Biochemist: The binder covers a stretch of strands and neighbouring loops on a YceI family protein from Flavobacteriaceae.

The target reads: MICRQGNVTFFSYTAVENIEAVNNQVVSVADLGSGEIAVQMLMRAFVFKKALMEEHFNESYVESDIFPKLTFTGNIEDFINNRPSSGESRMIRGLMDFHGVQKQVLVKTKIEMQDAKLVLSGNFNVLIDDFDIKVPALLVPNISKEIQITYRFEYEVYED

The starting minibinder, 64 residues long, reads: MSSLDYSDPSAFREALLSLLRDVQARRDELDDDDDESRELRRSLSSLIRILQRIIERDERRRRQ

Structure prediction before any mutation:
Amino acid sequence: MICRQGNVTFFSYTAVENIEAVNNQVVSVADLGSGEIAVQMLMRAFVFKKALMEEHFNESYVESDIFPKLTFTGNIEDFINNRPSSGESRMIRGLMDFHGVQKQVLVKTKIEMQDAKLVLSGNFNVLIDDFDIKVPALLVPNISKEIQITYRFEYEVYED
Amino acid sequence: MSSLDYSDPSAFREALLSLLRDVQARRDELDDDDDESRELRRSLSSLIRILQRIIERDERRRRQ
């Protein structure tokens, strides 16, 4: 099954204001036989309310020209032996490559079936320090070290 | 020019090819030294086959 345009939101709050960025340039494939999942997100496709914040994100924080993509490969736990019901949550274990750093993540994902489509959604938190993301000293008070990642992927069958 | 719209068929195809290369590279980095690595290699190989089939079907559609 394939997701052509997934949705990912990065959320971080500071002492002054909350920072939210939305990305709709996410591709994913899912194997319903094994529960395997692959995801690719274009880092430069994040949209911020403020152009200066978007510039800092791409140039200083995640360095989108050097690391243009976030990738994830993982598996839905117990998928083969215990097929999920619609609305059930499952753990997905996988390897996330973000800012050139590979980290294993374990995320709780809601699985929904609507009109013969699969929808995977959830959220989890990462620490910027775990991905070697450095925030210049002038910007430290304005950014949280923790980012909440919210995602929603809608899949369809890719047929001839 | 960098395409940021995967609804465009050309940009979508490039994303699939890039994802295939990334999954292949990750599989090729794994050793066969333990059961966890062998299982992960099998899982990545399954994803590679799916990606190759999707890319192949996309190529046939574009030729018609």

Structural biologist: Its two helices and N-terminal loop lie across that surface. The complexes are modelled, and every binding outcome is predicted from them, not measured. Each step swaps binder residues in the template, the best design so far.

Biochemist: Would Leu51Tyr bind less well than the starting template?

Structural biologist: Yes, less well, by prediction. Leu51, in the second helix, rests against target Val29. Tyrosine yields no reliable pose, perhaps because its ring is too bulky there.

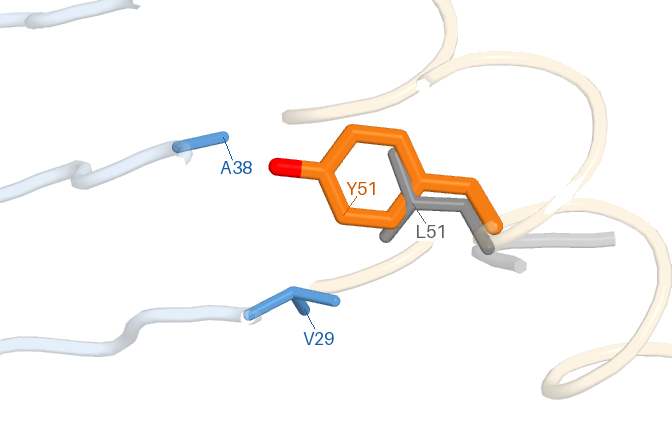
Leu51Tyr near target Val29 and Ala38, with the old side chain gray, the new orange and target residues blue. Throughout, dashed lines are the polar contacts of just the one model drawn; only those that persist from model to model count as bonds in the text.

Biochemist: Characterise the effect of Phe12Met with Leu16Asp.

Structural biologist: Neutral: predicted binding is unaltered. In the first helix, Phe12 covers target Ile2, Arg4 and Val27, while methionine keeps only Arg4. Asp16 replaces a marginal contact with a salt bridge to that arginine, possibly compensating.

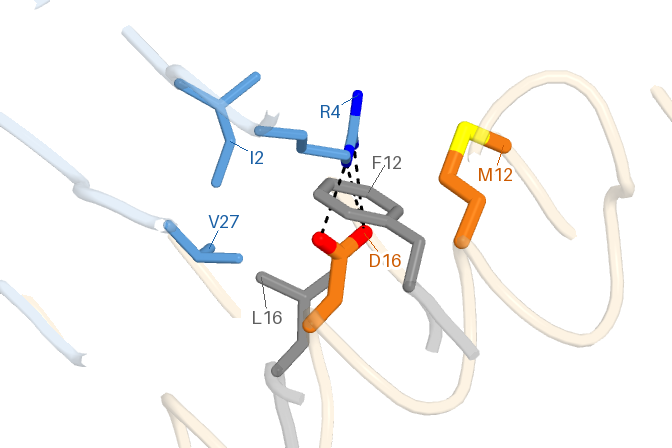
Phe12Met and Leu16Asp beside target Ile2, Arg4 and Val27.

Biochemist: True or false: Ile50Leu weakens binding.

Structural biologist: False; predicted binding barely shifts. Both isomers lean from the second helix onto target Asp31, so the template stays.

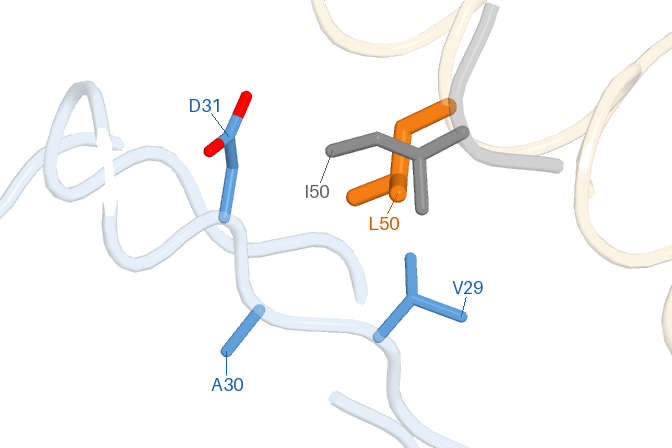
Ile50Leu beside target Val29, Ala30 and Asp31.

Biochemist: Would Ser2Tyr bind less well?

Structural biologist: No, it is predicted to bind about as well. Neither residue, near the binder's N-terminus, makes lasting contact with the target.

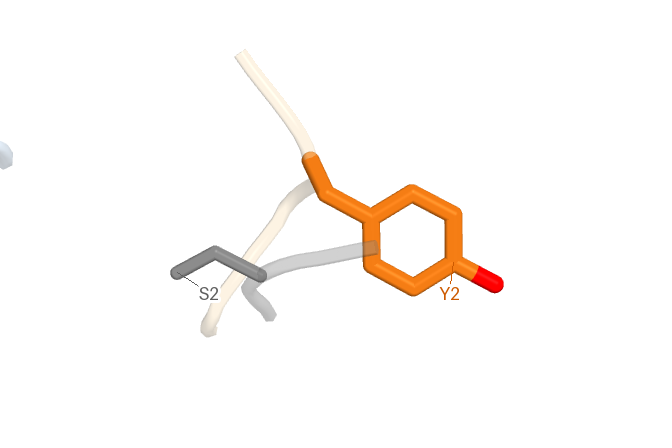
Ser2Tyr, with no target residue close enough to draw.

Biochemist: What is the effect of Asp22Ser with Arg57Ile?

Structural biologist: Favourable: predicted binding improves. Ser22 hydrogen-bonds to target Lys69, replacing a salt bridge. Ile57 gives up arginine's hydrogen bond to the backbone of target Tyr158 but lies against that residue and Glu159. Binder Arg61 also gains contact with Tyr158 and a salt bridge to target Asp160. Snugger packing around the tyrosine may help, though neither swap is isolated. Both enter the template.

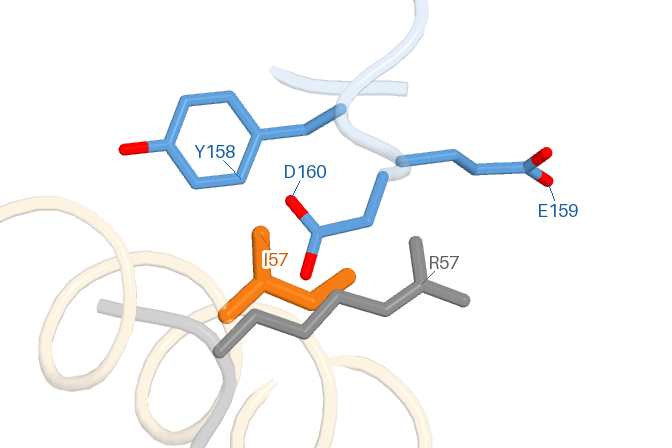
Arg57Ile beside target Tyr158, Glu159 and Asp160.

Biochemist: True or false: Ser18Asp with Ile57Met weakens binding.

Structural biologist: True, it is predicted to be weaker. In the first helix, Asp18 trades serine's hydrogen bonds to target Gln40 and Lys69 for a salt bridge with the lysine. Met57 loses target Glu159, and binder Arg61 leaves target Tyr158. That loosening could outweigh the new charge pair.

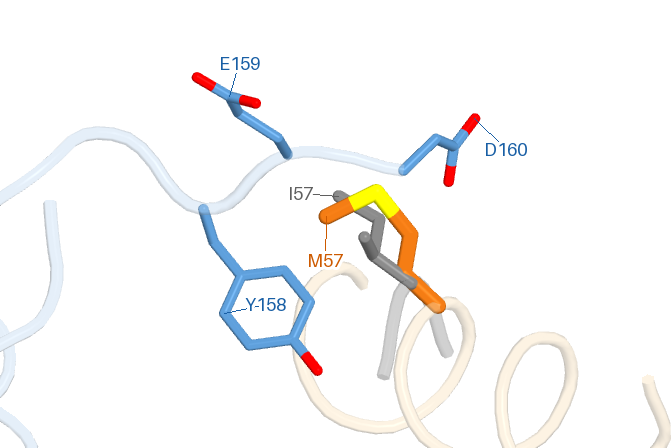
Ile57Met beside target Tyr158, Glu159 and Asp160.

Biochemist: Would Leu19Met, Ile57Lys and Asp58Ser together bind less well?

Structural biologist: Yes, the prediction is worse. Met19 extends leucine's contacts with target Ala38 and Gln40 to Val27 and Val39. Lys57 pairs with target Asp160, but binder Arg60 and Arg61 lose their bridges to it, suggesting competition. Ser58 drops aspartate's hydrogen bond to target Tyr158. Any of the swaps could contribute.

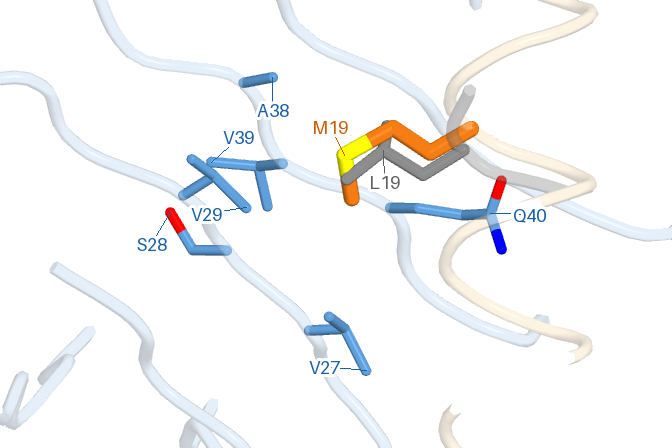
Leu19Met among target Val27, Val29, Ala38, Val39 and Gln40.

Biochemist: Characterise Leu44Gln with Ile50Leu.

Structural biologist: Favourable: modelled binding improves, and both are carried forward. Gln44 preserves leucine's contact with target Thr73 and adds a hydrogen bond, which suits that hydroxyl-bearing neighbour. Leu50 now reaches target Val29 and Ala30 besides Asp31, and binder Arg26 pairs with target Asp97. Ile50Leu alone is neutral on the starting template, so I suspect glutamine or the combination.

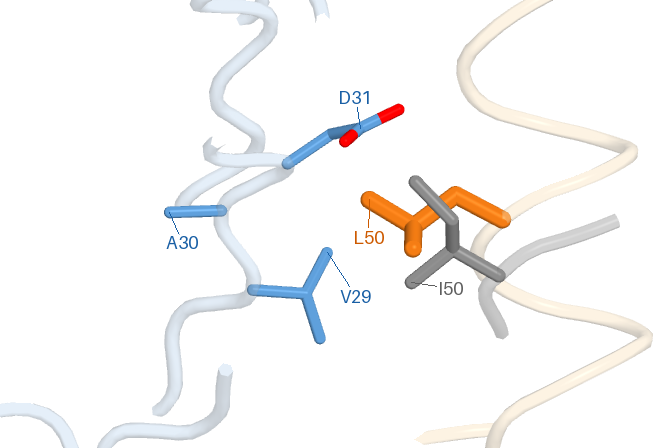
Ile50Leu beside target Val29, Ala30 and Asp31.

Biochemist: True or false: Tyr6His weakens binding.

Structural biologist: False, it becomes a stronger binder in the prediction. This loop residue gives up target Arg4, stays against Gln25 and Val27, and gains hydrogen bonds with Gln25. Binder Leu4 lets go of that glutamine, while binder Asp5 bonds to target Gln5. The smaller, polar ring seems to seat the loop better, and joins the template.

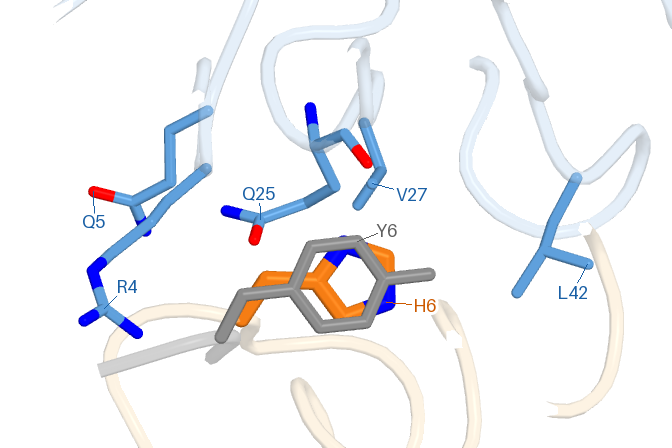
Tyr6His among target Arg4, Gln5, Gln25, Val27 and Leu42.

Biochemist: Would Phe12Gln with Glu29Leu bind less well?

Structural biologist: Yes, far less well by prediction, with no dependable pose. Glutamine puts a polar group where phenylalanine covers target Ile2 and Val27, and leucine cannot make Glu29's hydrogen bond to target Gln102. Either loss might matter.

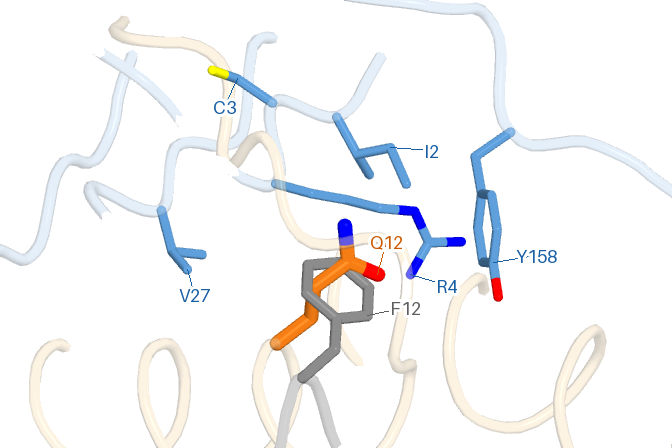
Phe12Gln, overlaid on the template's pose, near target Ile2, Arg4 and Val27.

Biochemist: What is the effect of Leu19His with Arg61Gln?

Structural biologist: Strongly unfavourable: predicted binding suffers, and the model finds no convincing placement. Histidine may fit poorly where leucine meets target Ala38 and Gln40, while glutamine lacks the charge that pairs Arg61 with target Asp160. Their effects cannot be separated.

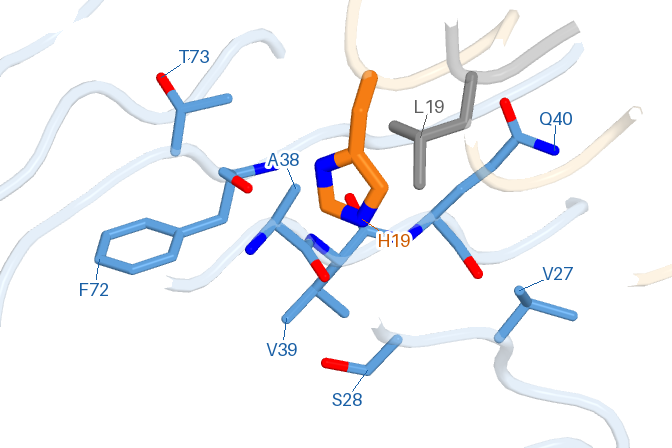
Leu19His, overlaid on the template's pose, near target Val27, Ala38, Val39 and Gln40.

Biochemist: True or false: Ser3Tyr weakens binding.

Structural biologist: False; computed binding hardly moves. Neither side chain settles on the target from this loop position, and serine stays.

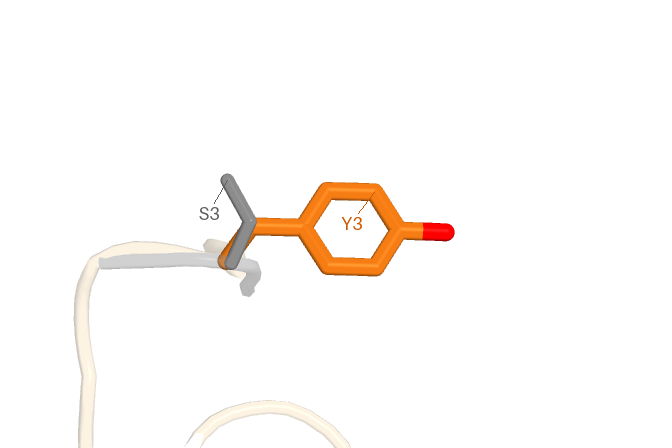
Ser3Tyr, with no target residue close enough to draw.

Biochemist: Would Met1Gly, Ser18Asp and Asp58Ser together bind less well?

Structural biologist: No, they are predicted to bind better, and all enter the template. Position 1 stays free of the target. Asp18 gives up serine's bond to target Gln40 but nestles against Lys69 in a salt bridge. Ser58 still touches target Tyr158, without aspartate's hydrogen bond. The earlier steps containing Asp18 or Ser58 both replace Ile57, which may explain their setbacks, although the template differs too.

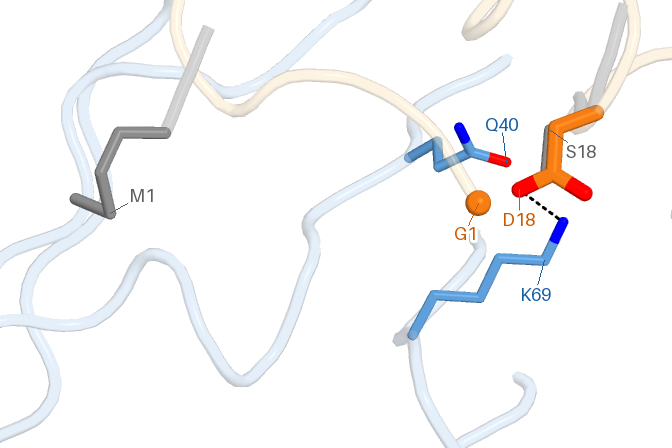
Ser18Asp and Met1Gly, with target Gln40 and Lys69.

Biochemist: Characterise Ser3Tyr with Ile54Val.

Structural biologist: Strongly unfavourable: predicted binding suffers. Tyr3 again finds no steady partner. In the second helix, Ile54 spans target Ile2, Val29 and Tyr158, and the shorter valine loses Val29. Since Ser3Tyr alone is neutral on the previous template, an underfilled hydrophobic patch is the likelier cause.

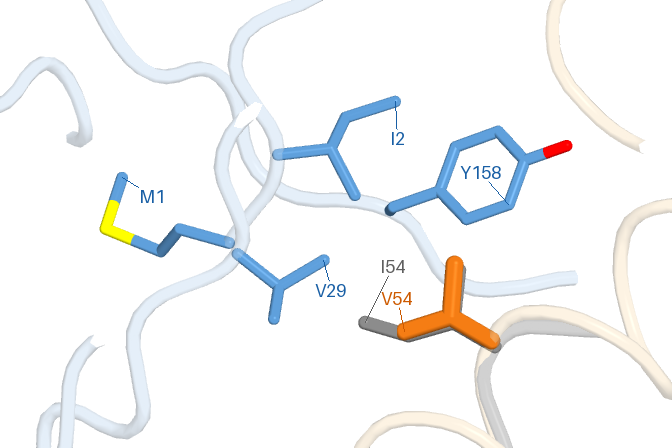
Ile54Val among target Met1, Ile2, Val29 and Tyr158.

Biochemist: True or false: Asp18Asn weakens binding.

Structural biologist: True, it is predicted to be much weaker. Asparagine still touches target Lys69 and gains a hydrogen bond to Gln40, but loses the salt bridge and backbone hydrogen bond with the lysine. With the shape so similar, charge probably matters in this template.

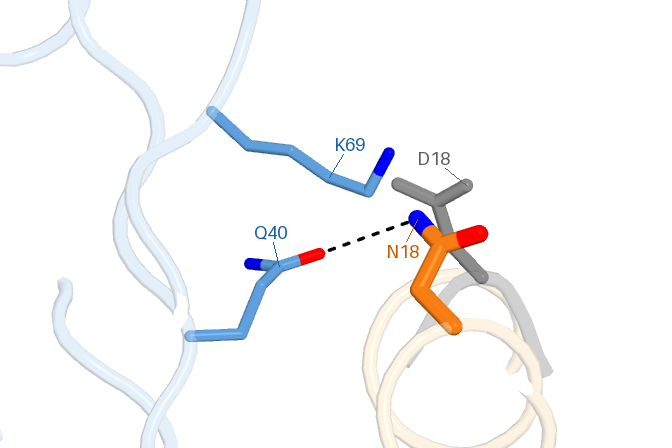
Asp18Asn beside target Gln40 and Lys69.

Biochemist: Would Leu4Phe with Phe12Val bind less well?

Structural biologist: Yes, far less well in the model. Phe4 abandons leucine's contact with target Ala45 and only grazes Gln25. Val12 keeps target Arg4 but loses Ile2 and Val27. Binder Asp5 and His6 also lose hydrogen bonds, so poorer packing and a disturbed loop may share the blame.

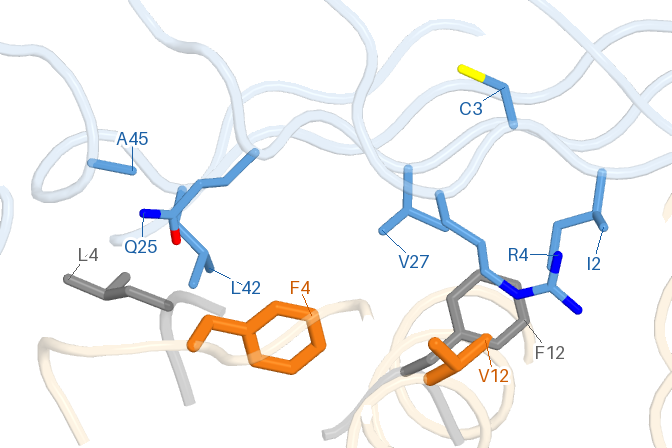
Phe12Val and Leu4Phe near target Ile2, Arg4, Gln25, Val27 and Ala45.

Biochemist: What is the effect of Ser46Ala?

Structural biologist: Neutral: predicted binding is essentially unchanged. Either residue merely brushes target Glu36 from the second helix, so the hydroxyl appears dispensable. The template stands.

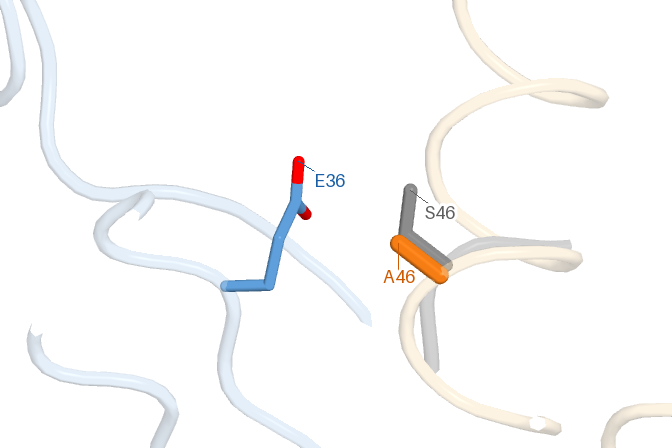
Ser46Ala beside target Glu36.

Biochemist: True or false: Leu4Ile weakens binding.

Structural biologist: True, predicted binding weakens. Isoleucine leaves target Ala45 and makes a backbone hydrogen bond to Gln25, while binder His6 loses one. Branching nearer the backbone may rearrange the loop, and new bonds from binder Gly1 and Ser2 apparently cannot compensate.

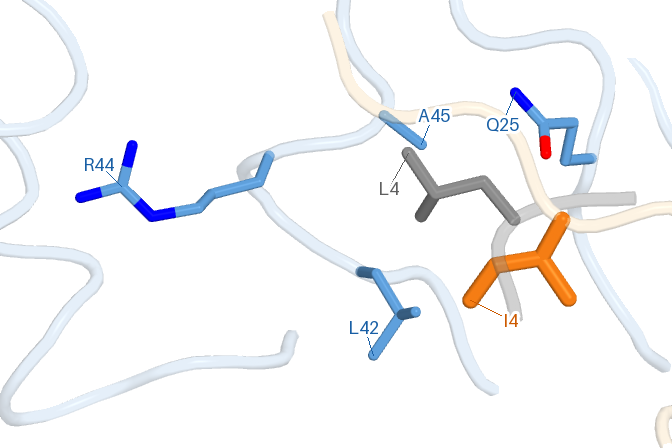
Leu4Ile near target Gln25, Leu42, Arg44 and Ala45.

Biochemist: Would Ser2Tyr, His6Tyr and Leu19Met together bind less well?

Structural biologist: Yes, the prediction is poorer. Tyr2 now engages target Gln25 and Arg44, but Tyr6 forfeits histidine's hydrogen bonds with Gln25. Met19 spreads onto target Val27 and Val39 while losing the backbone bond to Gln40, and binder Phe12 slips off Val27. Undoing the helpful Tyr6His is a plausible cause, though methionine may contribute.

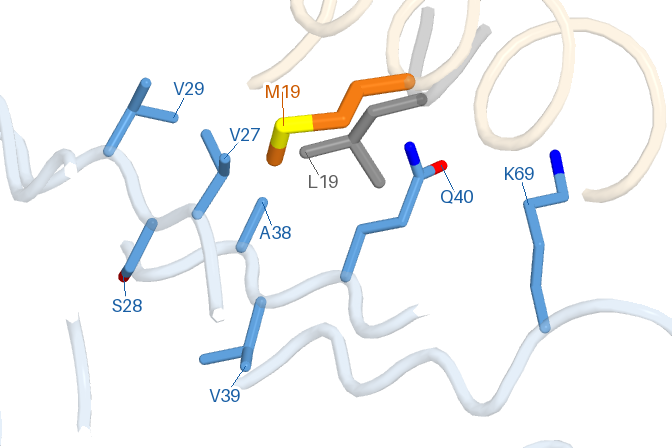
Leu19Met among target Val27, Ala38, Val39, Gln40 and Lys69.

Biochemist: Which design comes out best overall?

Structural biologist: The one carrying Met1Gly, Tyr6His, Ser18Asp, Asp22Ser, Leu44Gln, Ile50Leu, Arg57Ile and Asp58Ser. It is predicted to bind far better than the start, with a confidently modelled interface.

Its sequence is: GSSLDHSDPSAFREALLDLLRSVQARRDELDDDDDESRELRRSQSSLIRLLQRIIEISERRRRQ

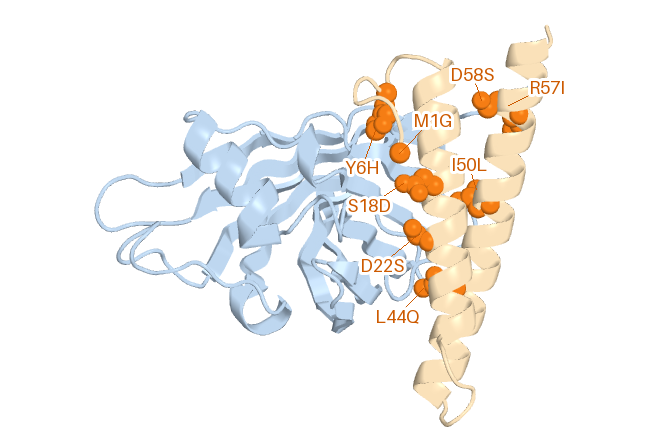
The final complex, with the target pale blue, the binder pale orange and side chains that differ from the start as orange spheres.

Biochemist: So what does this target want from a binder?

Structural biologist: The predictions favour a closely fitted hydrophobic centre: binder Phe12 over target Ile2 and Val27, Leu19 on target Ala38, Leu51 on target Val29, and Ile54 reaching from that valine to Tyr158. Binder Ile57 and Arg61 hold the target's tail through packing and a salt bridge to Asp160.

Around that centre they favour matched polar partners: binder Asp18 and Ser22 at target Lys69, His6 at target Gln25, and Gln44 at target Thr73. Binder positions 2, 3 and 46 look tolerant of the swaps tried alone.

They argue against tyrosine at binder position 51, asparagine at 18 and replacing Leu4. More tentatively, because those swaps come in groups, avoid shortening Ile54, replacing Leu19 or Ile57, or removing Phe12's ring without a compensating contact.